# A minibinder on the strand edge of a DUF306 protein

Target, a DUF306 domain-containing protein from Myroides: MKKTLVLLSAVLALTAVSCKTAGEITTVTVEKKVDMSKKLEGEWVLSSITTPATSGKDMSTLFSMKKPSLTFEVKDKKVYGNDGCNNIHGSFEAKEGNVIKLGDKMASTMMFCEGVADREFMNALNSVTHYDIVEDQLIMRSGDIVVLTFTKK

Starting minibinder, 90 residues: MLEKVYKKLDKLLEEEPEVIQVLVYSKDWKLLLEYADIIIAFLVEKGYDKVSVYVPPKSYTRETTEKEFEKMKEEAKKKGWGATYINLDD

Computed backbone of the complex, before any changes:
Amino acid sequence: MKKTLVLLSAVLALTAVSCKTAGEITTVTVEKKVDMSKKLEGEWVLSSITTPATSGKDMSTLFSMKKPSLTFEVKDKKVYGNDGCNNIHGSFEAKEGNVIKLGDKMASTMMFCEGVADREFMNALNSVTHYDIVEDQLIMRSGDIVVLTFTKK
Amino acid sequence: MLEKVYKKLDKLLEEEPEVIQVLVYSKDWKLLLEYADIIIAFLVEKGYDKVSVYVPPKSYTRETTEKEFEKMKEEAKKKGWGATYINLDD
């Protein structure tokens, strides 16, 4: 290892510092693998569902009794709420890179609610692979397709 | 009433069932829905994740509900599941 290599390393460090002063670095929303799961904490009310089975119907038609909701207890990896008809309880896993899995193996009440899209909600929830949180909006995707959006209560 | 419901649930759990089915009845619809929520919360807090708390149709009488429970009990026995009936009016 020659003195020239040490000088090159020092020059790269100086250029890295100079690059860090570029406004692009300070203003860029970097897609780093961050654990955003703490932001899931609390209650979220469904504002939209977008699937083939729900196409052409508005929220008041799909969920005439009540809007589905999810409450996350992030410390314990628990989620509970209502699917538009029945109360549901289960677990979730959230990973870095906004990966989430939920809606599997849930305990529930078993009441009949005629005309409520509770099955369609649960099917969409089970298909979710990713989430994003922007301000008071929770966006859930199946791959790249947004299937559910919620508003923070 | 809550103590009586918890005693019945604790007795059900003595068998350590993997799958749990509970049928709840009351003539008071509001009370019935309240206790369905209480029962599922209790079982989930005990660590059970395969739980169904059945709310019979509002039109069901006590007698119709008890007939439905006898069917549920027979099916649960065949499958090795836990099943119980809780009448809130007793």
């Amino acid at each position: 290892m020659k003195k020239t290599l040490v000088l090159l390393s020092a020059v790269l460090a100086l250029t890295a510092v100079s690059c860090k002063t570029a406004g692009e670095i300070t203003t860029v929303t970097v897609e780093k693998k961050v654990d955003m799961s703490k932001k899931l904490e609390g209650e979220w009310v469904l504002s939209s569902i977008t699937t083939p089975a729900t196409s052409g119907k508005d929220m008041s038609t799909l969920f005439s009794m009540k809007k589905p909701s999810l409450t996350f207890e992030v410390k314990d990896k628990k989620v509970y709420g209502n699917d538009g008809c029945n109360n549901i309880h289960g677990s979730f896993e959230a990973k870095e890179g906004n990966v989430i899995k939920l809606g599997d193996k849930m305990a529930s009440t078993m009441m009949f609610c005629e005309g409520v899209a509770d099955r369609e909600f649960m099917n969409a929830l089970n298909s979710v692979t990713h989430y994003d949180i922007v301000e008071d909006q929770l966006i859930m995707r199946s791959g790249d397709i947004v299937v559910l959006t919620f508003t923070k209560k | 009433m809550l103590e009586k419901v918890y005693k019945k649930l604790d007795k059900l759990l003595e068998e350590e069932p993997e799958v749990i089915q509970v049928l709840v009845y009351s003539k008071d619809w509001k009370l019935l829905l309240e206790y369905a929520d209480i029962i599922i919360a209790f079982l989930v807090e005990k660590g059970y994740d395969k739980v169904s708390v059945y709310v019979p149709p509002k039109s069901y009488t006590r007698e119709t509900t008890e007939k439905e429970f006898e069917k549920m009990k027979e099916e649960a026995k065949k499958k090795g599941w836990g099943a119980t009936y809780i009448n809130l009016d007793d």

The site centered on a target strand running from Ala107 to Met110, flanked by the loop residues Lys105, Met106 and Met111, with Lys78, Asn87 and His89 on strands nearby. In the starting design, the binder's second strand paired with the backbone of target Ser108 and Met110, while its second helix lay across target Asn87 and His89.

All the structures and outcomes described here were computed, and none was measured in an experiment. Each step mutated the best design so far, called the reference, and was compared with it.

## The paired strand and the helix beside it

The first step was Y54L, on the binder's second strand, where Tyr54 rested against target Met110. It was predicted to impair binding severely, and the variant could not be placed on the target with confidence. Methionine interacts well with aromatic rings, and leucine may have been a poor substitute for that broad, flat surface.

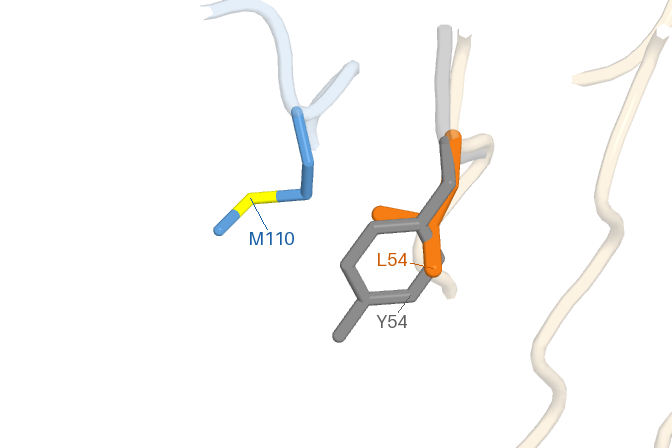
Y54L overlaid on the reference pose beside target Met110, with the old side chain in gray, the new one in orange and the target in blue. Here and below, any dashes link polar atoms that lie close in one sampled model; a bond that most other predictions lack is treated as absent in the text.

Next came D37E and I40N, both on the second helix. Binder Asp37 hydrogen-bonded to target Asn87, and Ile40 sat among target His89, Ala107, Ser108 and Thr109. The pair was computed to be strongly unfavorable, leaving no reliable binding geometry. A longer acid could have misaligned the hydrogen bond, and an amide could have spoiled the nonpolar packing, but their effects could not be separated.

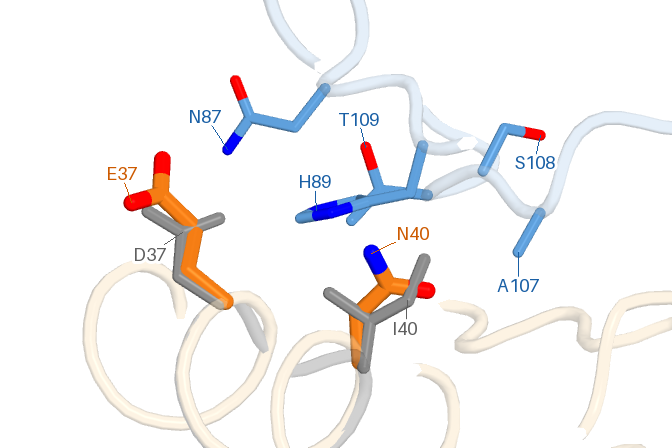
D37E and I40N on the reference pose, with target Asn87, His89, Ala107, Ser108 and Thr109.

D37S was then combined with V51F. Binder Asp37 was the partner of target Asn87, while Val51, on the strand, touched target Ala107 and made a backbone hydrogen bond with Ser108. This step was predicted to be highly deleterious, and the binder's position became uncertain. Serine may have been too short, phenylalanine too bulky, or both.

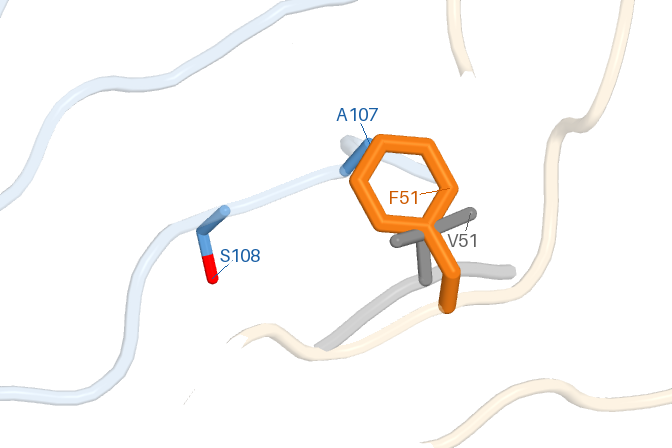
V51F superimposed on the reference pose, next to target Ala107 and Ser108.

V53P altered the middle of the binder strand, where Val53 paired with the backbone of target Ser108 and Met110 and leaned on Thr109. The mutation was predicted to be harmful, with no dependable pose. Proline lacks an amide hydrogen and restricts the backbone, so it probably interrupted the pairing.

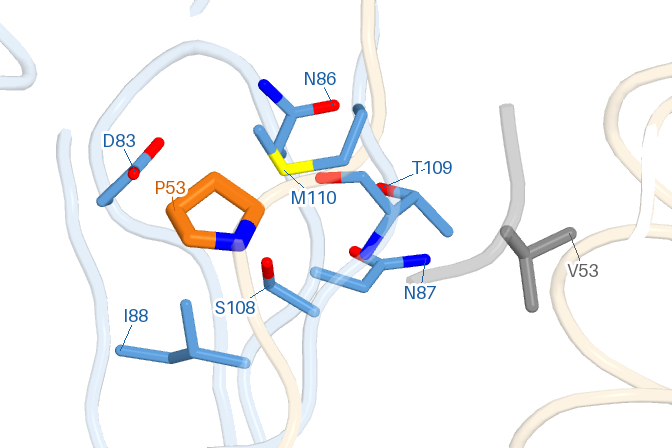
V53P on the reference pose, with surrounding target residues including Asn87, Ser108, Thr109 and Met110.

V53L put a longer aliphatic side chain at the same position, against target Thr109. Binding was predicted to be greatly impaired, and no convincing complex formed. Valine's β-branching favors an extended strand, so leucine's shape and weaker strand preference may have mattered more than its size.

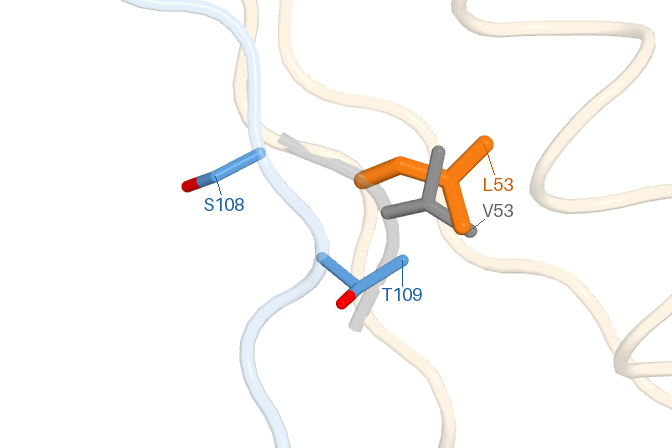
V53L beside target Ser108 and Thr109.

## The entry to the strand

The following step joined L32Q with D49F. Binder Leu32, on the second helix, had no persistent target contact, and Asp49, in the loop before the strand, only grazed target Lys105, Met106 and Ala107. Together the mutations were computed to be very unfavorable, and the binder had no well-defined placement. The original contacts did not explain this, although an effect on the binder's own fold was possible.

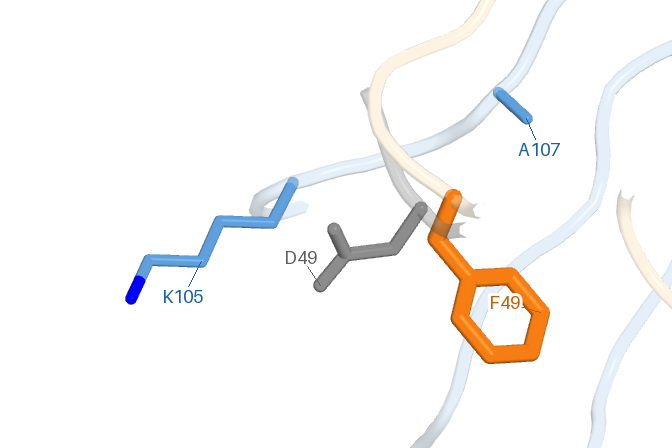
D49F overlaid on the reference pose near target Lys105 and Ala107.

V51H replaced the binder valine that touched target Ala107 and paired with Ser108. It was predicted to be very harmful, giving no trustworthy pose. A larger, polar ring was probably ill suited to the space beside the alanine's methyl group.

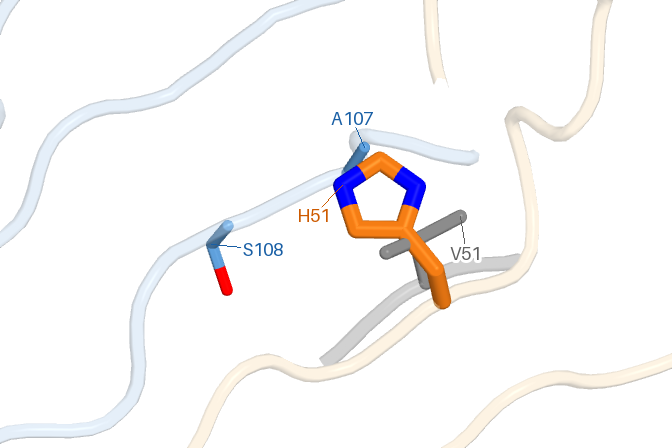
V51H on the reference pose, with target Ala107 and Ser108.

One residue along the strand, S52K replaced a binder serine that only brushed target Ser108 and Met110. The mutation was predicted to improve binding greatly, and this variant became the reference. Lys52 hydrogen-bonded to the backbone of target Met106 and to Ser108, and lay against Met110. Lysine's reach likely explained the gain, since its methylenes can cover a nonpolar neighbor while its amino group finds acceptors too distant for serine.

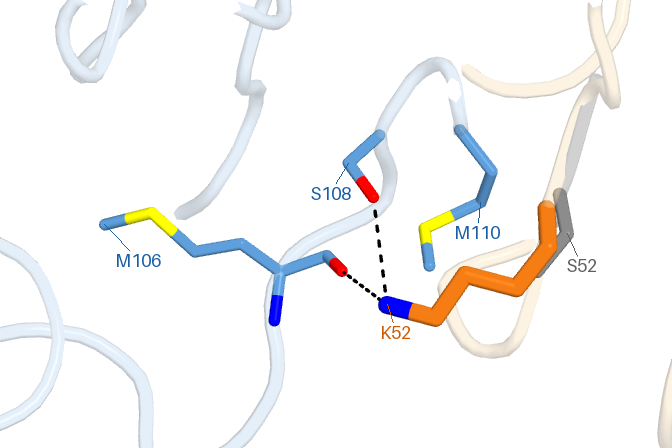
S52K with target Met106, Ser108 and Met110.

With Lys52 in place, D49N and Y54R were made together. Binder Asp49 lightly contacted target Lys105, Met106 and Ala107, and Tyr54 covered Met110. The combination was predicted to be strongly deleterious, and its docking was unresolved. Loss of the aromatic ring would fit the Y54L result, though a contribution from D49N could not be excluded.

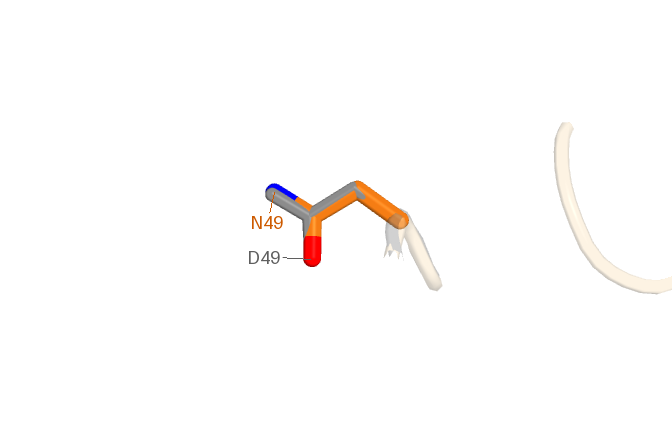
D49N on the reference pose, with no target residue near enough to be drawn.

V51Q returned to binder Val51, whose steady contact in this reference was its backbone hydrogen bond with target Ser108. Glutamine was computed to be highly unfavorable, and no reliable pose emerged. It has the same backbone groups as valine, so the cause probably lay in its longer, polar side chain.

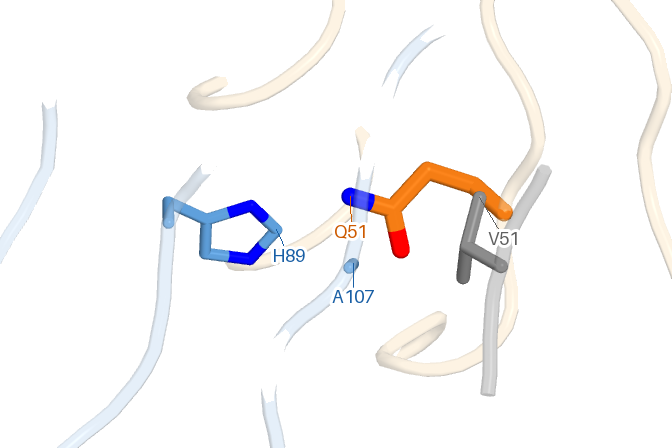
V51Q near target His89 and Ala107.

## The strand's ends and target Met111

V55I changed the loop residue just past the binder strand, where Val55 made a backbone hydrogen bond with target Met110 and touched Met111. It was predicted to be beneficial and was carried forward. Ile55 kept those interactions and also reached target Thr109. The extra carbon seemed to fill a small space while preserving the β-branched shape.

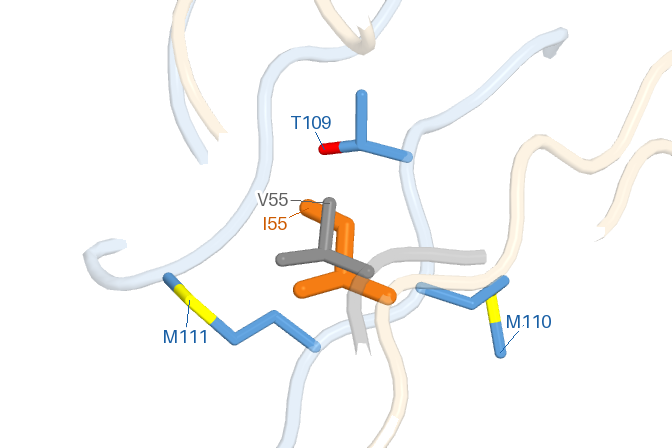
V55I with target Thr109, Met110 and Met111.

I55F then replaced that isoleucine, which lay against target Thr109 and Met111 and bonded to the Met110 backbone. This was predicted to impair binding sharply, and the binder could no longer be positioned with confidence. A space that accepted valine and isoleucine was probably too tight for a rigid ring.

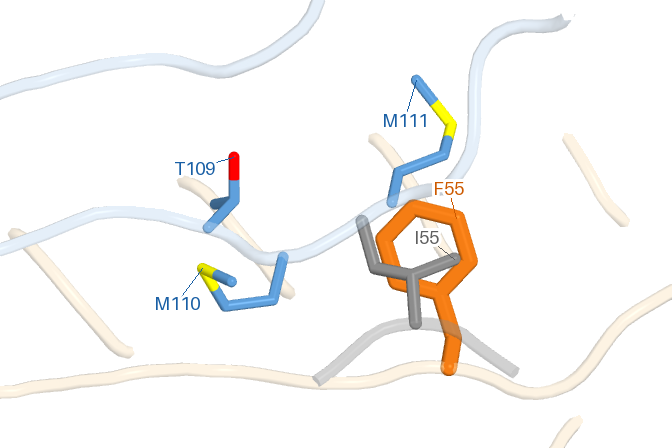
I55F superimposed on the reference pose beside target Thr109, Met110 and Met111.

At the strand's other end, V51M exchanged the binder valine next to target Ala107 and Ser108 for a flexible, nonpolar residue. The mutation was predicted to be very harmful, with no settled pose. Phenylalanine, histidine, glutamine and methionine had now fared alike, suggesting that this position needed valine's compact shape and that hydrophobicity alone was insufficient.

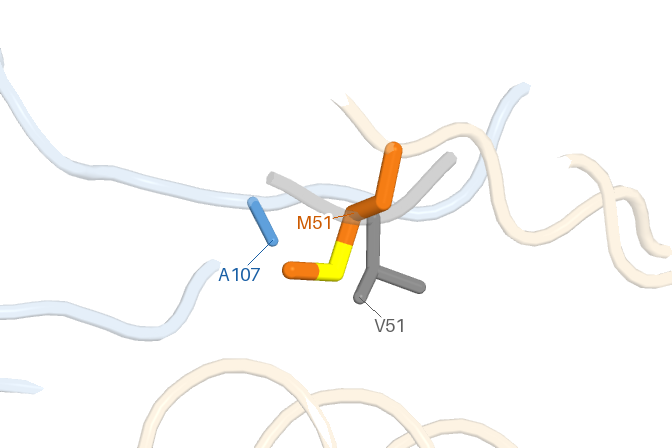
V51M beside target Ala107.

W29M changed the tryptophan on the binder's second helix that rested on target Met111. It was computed to be unfavorable. Met29 made no lasting contact with the target, presumably because its slender chain could not span the space that the indole had covered.

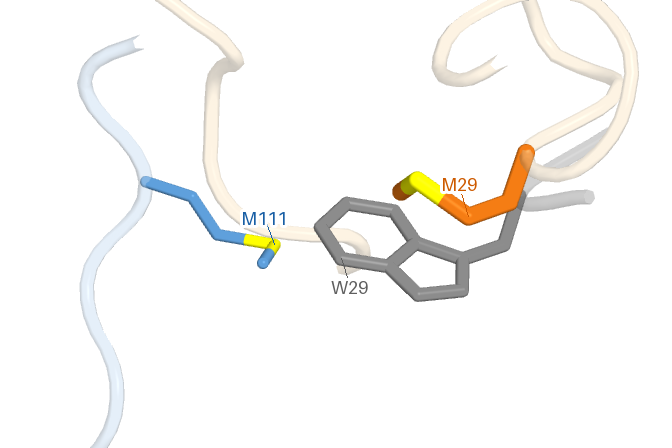
W29M with target Met111.

## The helix face and the middle of the strand

A41L and K50D came together, on the binder's second helix and in the loop after it. Neither Ala41 nor Lys50 had consistently touched the target. The pair was predicted to be helpful, and both mutations entered the reference. Leu41 settled against target His89 and Asp50 made glancing contact with target Lys105, while binder Lys52 lost its hydrogen bond to Ser108. Better coverage of the histidine ring and an acid near the target lysine were both plausible contributors, but neither was tested alone.

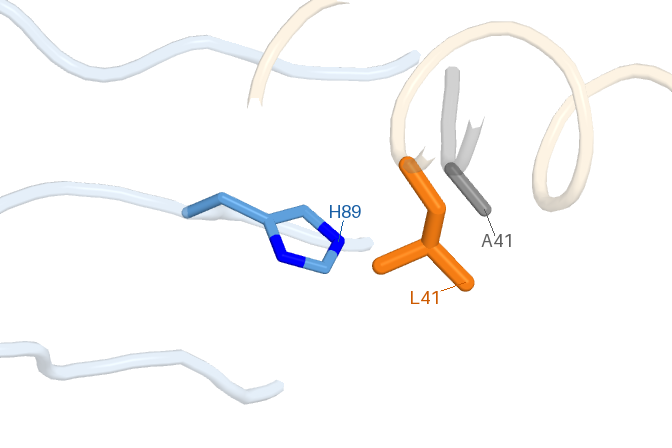
A41L beside target His89.

V53Y and Y54W enlarged adjacent residues of the binder strand. Val53 touched target Thr109 and paired with Ser108 and Met110, and Tyr54 lay on Met110. The step was predicted to be deleterious. Both new residues kept those contacts, and binder Asp49 gained a backbone hydrogen bond with target Met106. On the helix, however, Trp29 lost contact with target Met111, Ile40 with Ala107, and Leu41 with His89. The strand thus accommodated larger rings, but one or both may have pushed the helix away.

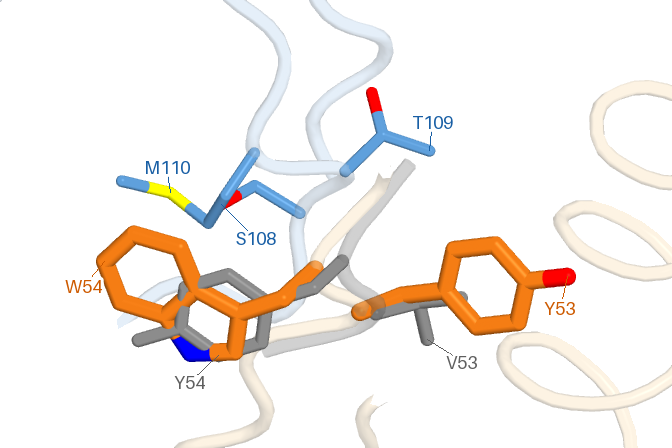
V53Y and Y54W with target Ser108, Thr109 and Met110.

D37G removed the binder side chain that hydrogen-bonded to target Asn87. The mutation was predicted to impair binding. Gly37 only skimmed Asn87, and binder Leu41 lost its contact with target His89. The missing hydrogen bond, perhaps together with glycine's poor helix propensity, likely loosened this face of the helix.

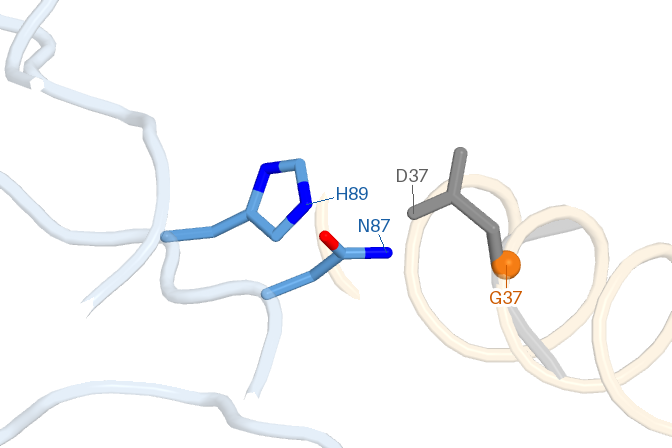
D37G with target Asn87 and His89.

## The whole interface

The best design carried A41L, K50D, S52K and V55I. Together they were predicted to improve binding greatly over the start, and the interface was modelled with confidence.

Final sequence: MLEKVYKKLDKLLEEEPEVIQVLVYSKDWKLLLEYADIIILFLVEKGYDDVKVYIPPKSYTRETTEKEFEKMKEEAKKKGWGATYINLDD

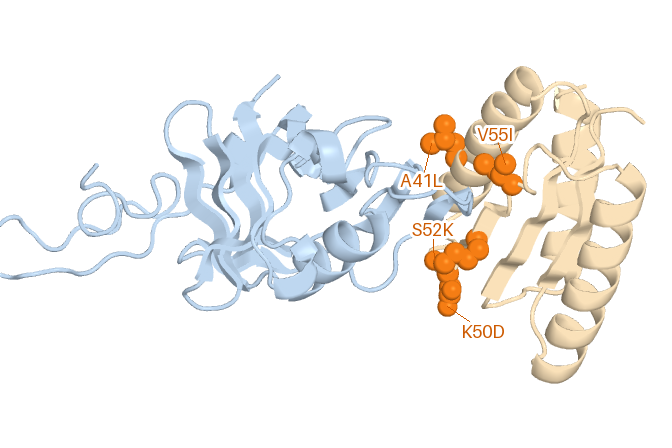
The final complex, with the target in pale blue, the binder in pale orange and the side chains that differ from the start as orange spheres.

The predictions favored a binder that paired its backbone with target Ser108 and Met110 through positions 51, 53 and 55. These positions did best with β-branched, nonpolar side chains: valine at 51 against target Ala107, valine at 53 against Thr109, and isoleucine at 55 against Thr109 and Met111. Between them, a long lysine at 52 reached the backbone of target Met106 and joined an aromatic Tyr54 in covering Met110.

On the binder helix, the favored arrangement had a broad Trp29 on target Met111, a short, hydrogen-bonding Asp37 at target Asn87, and aliphatic Ile40, Leu41 and Val44 around target His89. Binder Glu45 formed a salt bridge with target Lys78, although no step tested its value.

The predictions argued against longer or polar side chains at 51, proline or leucine at 53, a nonaromatic residue at 54, phenylalanine at 55, and trimming Trp29 or Asp37. They also disfavored enlarging 53 and 54 together, which kept the strand paired but cost the helix part of its contact with the target.